# Fitting an antibody Fv to a phosphopantetheine-binding protein

A phenylalanine stood out among the acidic side chains on one helical face of the target, a phosphopantetheine-binding protein from Comamonadaceae. The starting antibody Fv was modelled against this face. Every structure and binding outcome described here was computed, and none was measured.

Target sequence: MPSTTFQTIARIAEEEHRCDPALLKPEVPLADLGLDSLALMEFIFSVEDALKLRLPEERLDPREAGITLGDLCAAIDAHMAQQQGAGTASATPAHA

Starting Fv: VH: QVQLVQSGAEVKKPGSSVKVSCKASGYTFPYILIHWVRQAPGQGLEWMGIIDVTEQTKYYNQRFKGRVTITADESTSTAYMELSSLRSEDTAVYYCARQERGRGVAEYWGQGTLVTVSS VL: DIVMTQTPLSLSVTPGQPASISCRSSQSLLKSSGVNKLHWYLQKPGQSPQLLIYKASNRESGVPDRFSGSGSGTDFTLKISRVEAEDVGVYYCMQSYGHLSTFGQGTKLEIK

Predicted structure:
């Protein structure tokens, strides 16, 4: 089953960048999405905006050969888990 | 700190070319995107184009395609803008601006390069 | 090309009074990510442009909180709650929706 993170990634790839839905699988390399370097960067920015986070470059360089949609998803999930650990407050008030 | 240092002012004759440089420093390795923007005296800002310094991907404002060539030297983190067939209306200050990853937009601007085209 | 239209093109403001600048785009700047690709710059006399507001409503670091941006889609507003002498200059909206960016015509702000 696709994760919430992967569903967001796939939606943005299809809606903003018109990627073929058949290509939106975890094993597909980012390089195979048909995006030039500027479009790829905009894709990554849109994913970060939708998830309200900023992925550190040491977690993933989306321009590296062989990096897949699944790798992007895993890097985001790992980053979110790390932020939850680093920023665990017992208080529950929402921060905008 | 991110700095963009541009080459110095130039005085050119009509029909010639000018090449302005823009060196970026004080930065993180990936996502060096440089915009070029010009401003004629008393006029507004006019976007000319963008280059990915690493991958050499570029897009031009169609108003300038054919006369503007944007290039980059990845090894020195330097972008170049060359404008050919200069006319007097090309007299302007030419800016480079770096797009910061977290903003998704040009945040750091060079000091500007005045290019004066006169007989 | 996405056309950006600013109004007014100039304004004179008594210090301490509010100012409001409108920017309208020829097409929506709202991405499916939920972000508007509309930004505001200030160019003070004799200076390079400086970023004030990015993605419609986010203040750049160091920008006073009297500056605010709002709007979505095609209509955007920059507000200055209390104009100060240092705010003089030309304000530009700029879109970065696609690969090609465009600026509005600029709004010159002067002190009465």
């Amino acid at each position: 089953m696709p994760s919430t993170t992967f569903q967001t990634i796939a939606r943005i790839a299809e809606e903003e960048h018109r990627c073929d839905p058949a290509l939106l699988k975890p094993e597909v390399p980012l390089a195979d999405l048909g995006l030039d370097s500027l479009a790829l960067m905009e894709f990554i920015f849109s994913v970060e905006d939708a998830l309200k986070l900023r992925l550190p470059e040491e977690r993933l360089d989306p321009r590296e050969a062989g990096i897949t949609l699944g790798d992007l998803c895993a890097a985001i999930d790992a980053h979110m888990a790390q932020q939850q650990g680093a920023g665990t407050a017992s208080a529950t008030p929402a921060h905008a | 700190q991110v700095q963009l240092v541009q080459s110095g002012a130039e005085v050119k004759k009509p029909g010639s070319s000018v090449k302005v440089s823009c060196k970026a420093s004080g930065y993180t390795f990936p996502y060096i995107l440089i915009h070029w923007v010009r401003q004629a005296p008393g006029q507004g800002l006019e976007w000319m184009g963008i280059i990915d310094v690493t991958e050499q991907t570029k897009y031009y404002n169609q108003r300038f395609k054919g006369r503007v060539t944007i290039t980059a030297d990845e090894s020195t983190s330097t972008a170049y803008m060359e404008l050919s067939s200069l006319r007097s209306e090309d007299t302007a200050v030419y800016y480079c601006a770096r797009q910061e990853r977290g903003r998704g937009v040009a945040e750091y601007w060079g000091q500007g390069t005045l290019v004066t085209v006169s007989s | 090309d996405i056309v950006m239209t600013q109004t007014p093109l100039s304004l004179s403001v008594t210090p301490g009074q509010p100012a409001s600048i409108s920017c309208r785009s020829s097409q929506s700047l709202l991405k499916s990510s939920g972000v508007n690709k509309l930004h505001w710059y200030l160019q003070k006399p004799g200076q390079s442009p400086q970023l004030l507001i990015y993605k419609a409503s986010n203040r750049e670091s160091g920008v006073p909180d009297r500056f605010s941006g709002s709007g979505s889609g095609t209509d955007f507003t920059l507000k200055i709650s209390r104009v100060e002498a240092e705010d003089v200059g030309v304000y530009y909206c700029m879109q970065s929706y696609g690969h090609l960016s465009t600026f509005g015509q600029g709004t010159k702000l002067e002190i009465k």

Binder residues carry HC (heavy chain) or LC (light chain), and unprefixed residues belong to the target. Numbering is sequential along each chain and follows no antibody scheme. Each mutant was made from, and compared with, the baseline, meaning the best design up to that point.

## The light-chain edge and the heavy-chain loops

LC V35T scored level with the baseline and was not kept. LC Val35, in CDR-L1, rested against Asp49. Threonine, which has nearly the same shape, preserved that contact and added a hydrogen bond to the aspartate. The new bond may only have repaid the cost of taking two polar groups away from water.

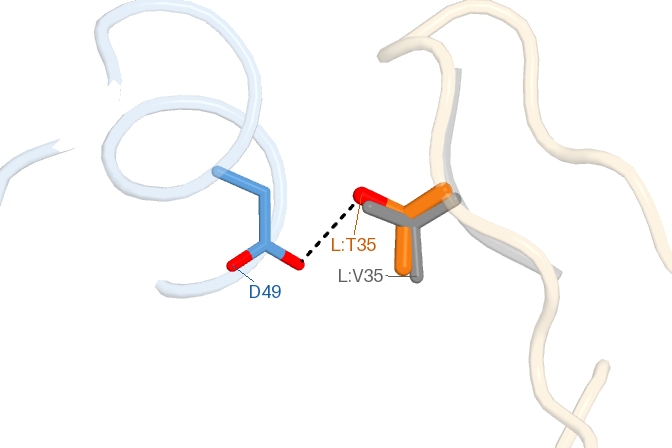
LC V35T beside target Asp49, with the old side chain in gray, the new one in orange and the target in blue. Throughout, dashed lines are the polar contacts of just the one model drawn; only those that persist from model to model count as bonds in the text.

HC T57N, HC R101V and LC K37R together came out far behind in the prediction. In the baseline, HC Thr57 hydrogen-bonded to Ser37, and LC Lys37 paired with Glu42. HC Arg101 lay against Phe45 while reaching Glu48 and the Leu55 backbone. The mutant could not be placed reliably on the target, so the loss could not be traced to any one mutation.

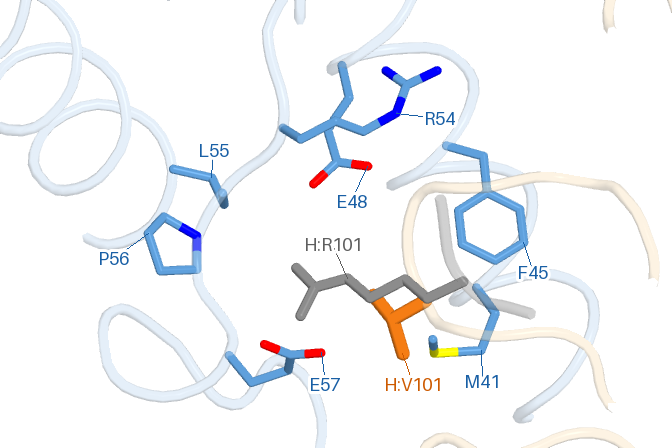
HC R101V near target Phe45, Glu48 and Leu55.

The combination of HC L33F, HC Y59F and LC K31R scored far below the baseline. HC Leu33 had touched Leu38 and Met41, HC Tyr59 had hydrogen-bonded to Asp36, and LC Lys31 had leaned on Glu16. No dependable binding geometry emerged. Crowding at the hydrophobic patch and removal of the tyrosine hydroxyl were both plausible causes, but neither was tested alone.

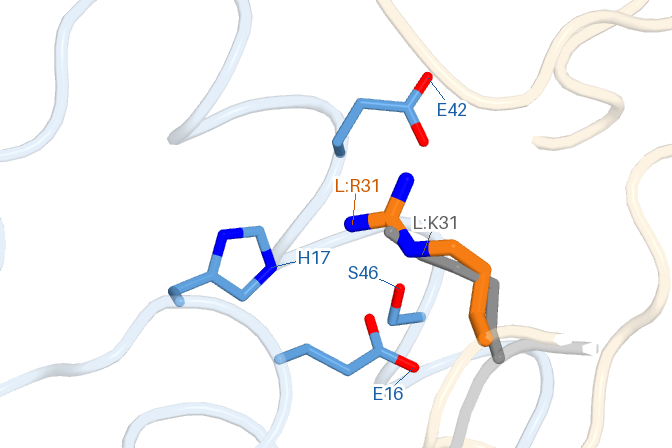
LC K31R near target Glu16, His17, Glu42 and Ser46.

## CDR-H1 and the surface around Met41

HC Y31W came out ahead in the prediction and became the baseline. The tyrosine had contacted Met41, Pro62 and Arg63, whereas tryptophan contacted Met41, Phe45 and Pro62. Its larger ring probably covered this mostly nonpolar surface more fully.

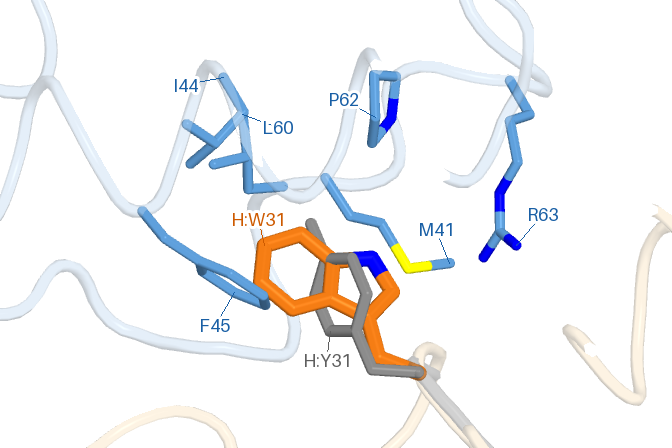
HC Y31W among target Met41, Phe45, Pro62 and Arg63.

With HC P30Y, HC R101S and LC S33A, the prediction was essentially unchanged, and the baseline stood. HC Tyr30 kept a backbone hydrogen bond to Arg63 and added contact with Glu57. LC Ala33 stayed against Ser46 and Ala50, and its backbone bonded to Glu16. HC Ser101 still touched Phe45 but gave up the Glu48 salt bridge and the Leu55 bond, while HC Trp31 lost contact with Phe45. The arginine was therefore replaceable in this setting, perhaps because gains offset losses.

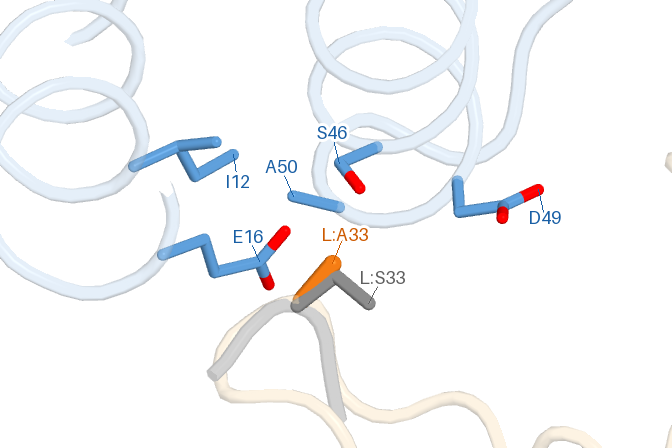
LC S33A near target Glu16, Ser46 and Ala50.

## CDR-H2 at Ser37 and CDR-L1 at Glu16

Pairing HC D52I with LC S32N put the mutant far behind. HC Asp52 had made a hydrogen bond to Ser37 and a salt bridge to Arg63, neither of which an isoleucine side chain can form. LC Ser32 had bonded to Arg11 and Glu16. Losing the aspartate was a plausible cause, although the modelled complex was too uncertain to show new contacts.

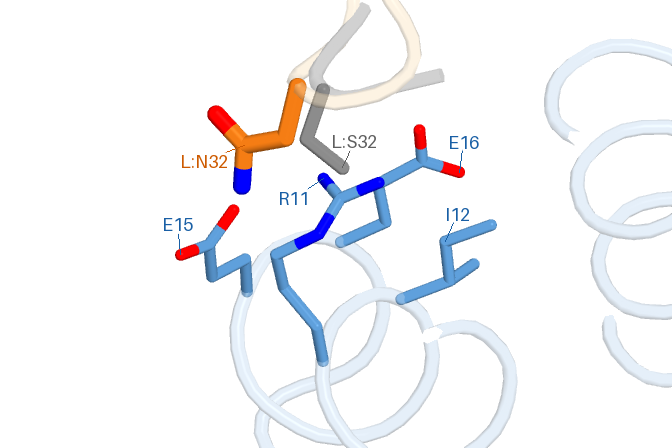
LC S32N laid onto the earlier design's pose, near target Arg11, Ile12, Glu15 and Glu16.

The mutant carrying HC P30L, HC K58P and HC Y59F scored far below the baseline. The backbone of HC Pro30 had bonded to Arg63, HC Lys58 had only grazed Leu38, and HC Tyr59 had bonded to Asp36. Without a trustworthy placement, the cause remained open: proline may have distorted the strand at the end of CDR-H2, or the missing hydroxyl may have mattered.

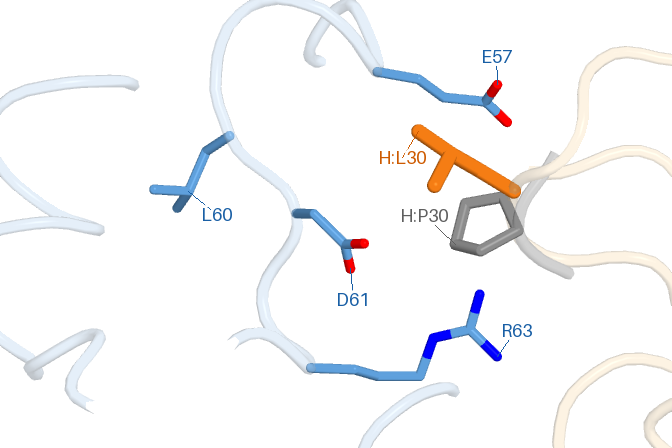
HC P30L near target Glu57, Leu60, Asp61 and Arg63.

LC S32V roughly tied with the baseline and was not carried forward. Valine lost the side-chain hydrogen bond to Glu16 and the backbone bond to Arg11. It kept the backbone bond to Glu16 and nestled against Arg11, Glu15 and Glu16, so packing apparently could stand in for the lost bonds.

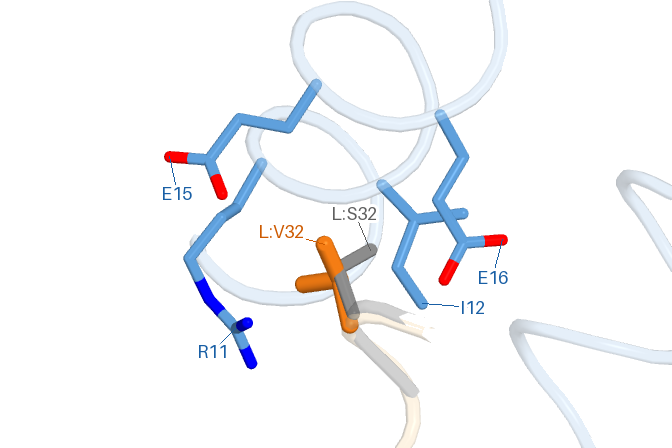
LC S32V against target Arg11, Ile12, Glu15 and Glu16.

LC S32F with LC K55Q came out far behind in the prediction. Phenylalanine made much the same contacts as valine had and also reached Ile12. In CDR-L2, glutamine removed a positive charge from beside Arg54, but it traded the salt bridge between LC Lys55 and Asp49 for a marginal contact. That lost pairing was a likely cause, though a penalty from the bulky ring could not be excluded.

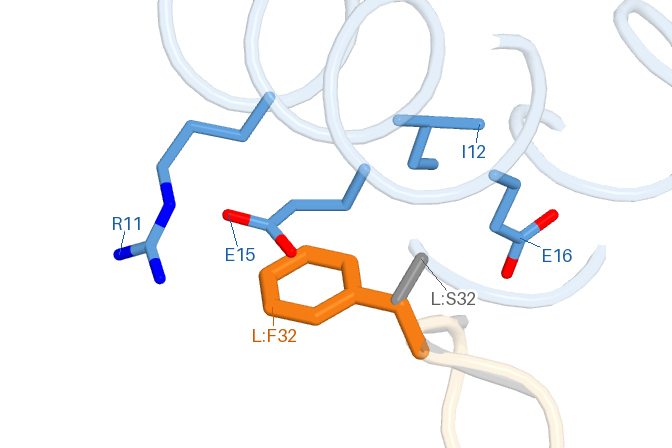
LC S32F beside target Arg11, Ile12, Glu15 and Glu16.

On its own, HC D52S scored far below the baseline. The aspartate had engaged Ser37, Leu38 and Arg63, and with serine the Fv found no convincing position on the target. Serine is polar but shorter and uncharged, which suggested that this site needed the reach or charge of the carboxylate. The earlier isoleucine mutant fitted the same reading.

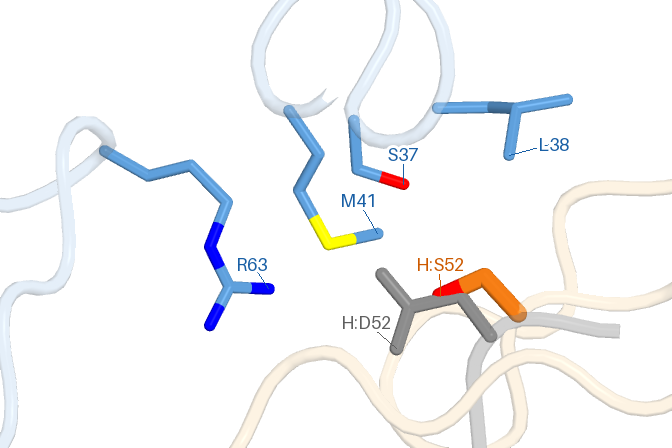
HC D52S near target Ser37, Leu38, Met41 and Arg63.

## CDR-H3 and the charged rim

HC T57I plus HC R101I fell far behind in the prediction. Isoleucine could reproduce neither the threonine's bond to Ser37 nor the arginine's bonds to Glu48 and Leu55, and no reliable complex was obtained. Because serine had been tolerated at HC position 101, suspicion fell on the loss of HC Thr57 or on a β-branched residue in CDR-H3. The earlier mutant containing HC T57N and HC R101V shared both features.

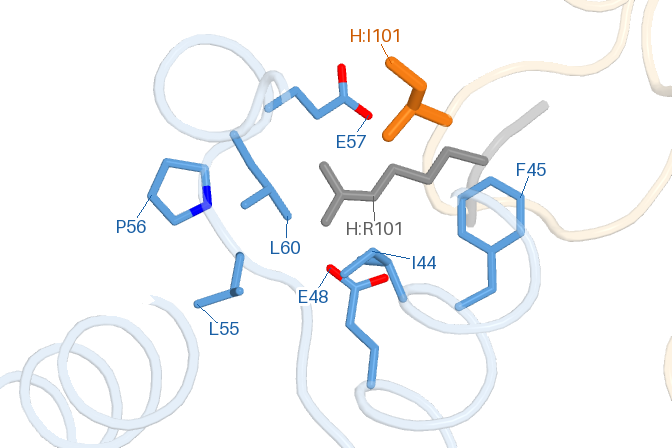
HC R101I laid onto the earlier design's pose, near target Phe45, Glu48, Leu55 and Glu57.

HC G102D and LC Y97R together scored above the baseline, and both were kept. LC Tyr97 had made no persistent contact, whereas arginine formed a salt bridge with Glu16. LC Lys31 also gained one with Glu42. HC Asp102, like the glycine before it, only brushed Arg54. The contacts pointed to better charge matching by the light chain, but the two mutations were not tested separately.

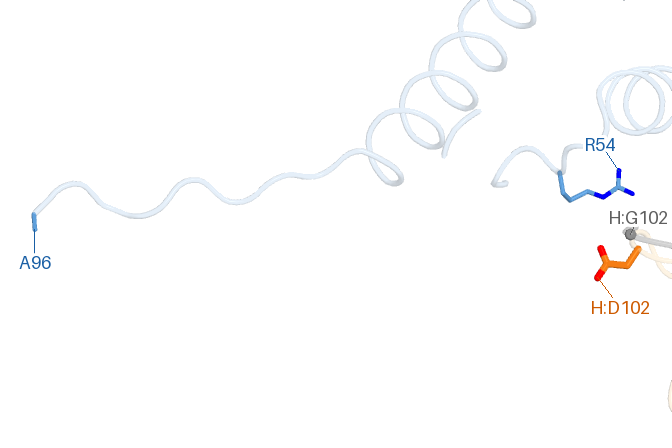
HC G102D near target Arg54 and Ala96.

HC D102R came out behind, so the aspartate stayed. The new arginine made richer contacts, lying against Phe45, pairing with Glu48 and bonding to the Leu55 backbone. However, HC Arg101 lost those same two polar interactions, and the added positive charge sat close to Arg54. The mutation seemed to take over its neighbor's partners while introducing repulsion.

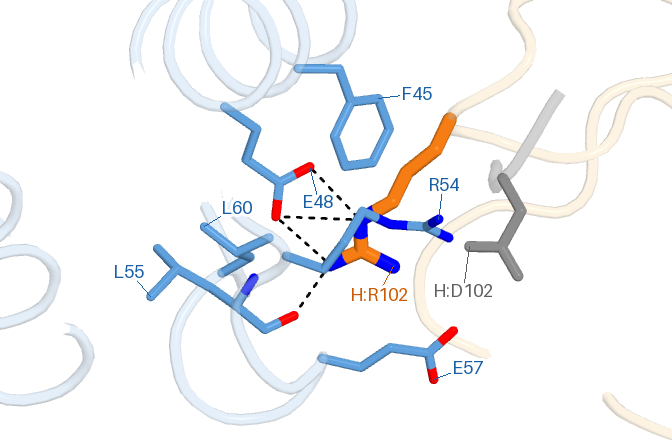
HC D102R among target Phe45, Glu48, Arg54 and Leu55.

## The hydrophobic patch at Leu38 and Met41

Combining HC W31D with HC Y59V left the mutant far below the baseline. HC Trp31 had covered Met41, Phe45, Pro62 and Arg63, while HC Tyr59 had lain against Leu38 and bonded to Asp36. The mutant's binding mode was unresolved. Removing both rings probably stripped away much of the packing, and aspartate would be a poor match for a nonpolar surface.

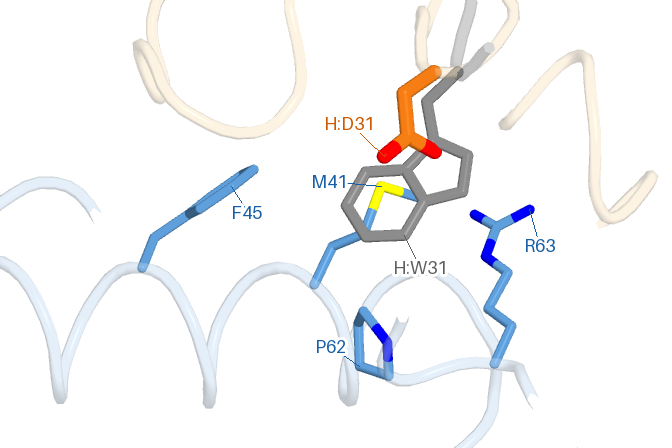
HC W31D laid onto the earlier design's pose, near target Met41, Phe45, Pro62 and Arg63.

HC F29Y, HC L33V and HC E100D came out ahead in the prediction, and all three entered the baseline. HC Tyr29 touched Glu57 as the phenylalanine had, and HC Val33 kept the leucine's contacts with Leu38 and Met41. Neither acid at HC position 100 held a lasting contact with the target. The contacts at these positions did not explain the gain.

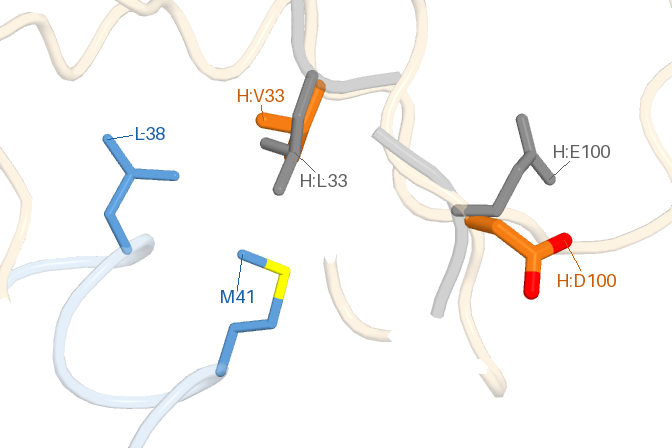
HC L33V and HC E100D, with target Leu38 and Met41.

## The whole interface

The best design carried HC F29Y, Y31W, L33V, E100D and G102D, together with LC Y97R. It scored far above the starting Fv, and its interface was predicted with confidence. In this model, HC Asp102 formed a salt bridge with Arg54, while the HC Trp31 contact with Phe45 and the HC Asp52 bridge to Arg63 were absent.

Final Fv: VH: QVQLVQSGAEVKKPGSSVKVSCKASGYTYPWIVIHWVRQAPGQGLEWMGIIDVTEQTKYYNQRFKGRVTITADESTSTAYMELSSLRSEDTAVYYCARQDRDRGVAEYWGQGTLVTVSS VL: DIVMTQTPLSLSVTPGQPASISCRSSQSLLKSSGVNKLHWYLQKPGQSPQLLIYKASNRESGVPDRFSGSGSGTDFTLKISRVEAEDVGVYYCMQSRGHLSTFGQGTKLEIK

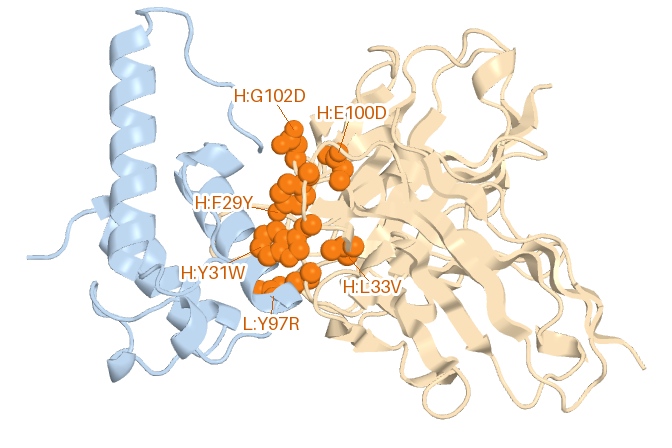
The final complex, with the target in pale blue, the binder in pale orange and side chains that differ from the start as orange spheres.

## What the target asked of a binder

The predictions favored nonpolar cover over Leu38, Met41 and Pro62, with tryptophan at HC position 31 and an aliphatic residue at HC position 33. Beside this patch, they favored hydrogen-bonding partners for Asp36 and Ser37. HC Asp52 had the clearest support, since HC Thr57 and HC Tyr59 were changed only in combinations, all of which fell far behind.

Around the rim, the favored design matched charges. LC Lys31, LC Lys37, LC Lys55 and LC Arg97 faced the acidic group of Glu16, Glu42 and Asp49, while HC Arg101 met Glu48 and Glu57, and HC Asp102 met Arg54. LC positions 32 and 35 tolerated small side chains, whether polar or nonpolar.

The predictions argued against removing the carboxylate at HC position 52 or placing a second CDR-H3 arginine beside Arg54. Less directly, they disfavored stripping the heavy chain's contacting aromatic rings or giving up the salt bridge to Asp49. Extra contacts alone did not ensure better predicted binding, particularly when they were taken from a neighbor.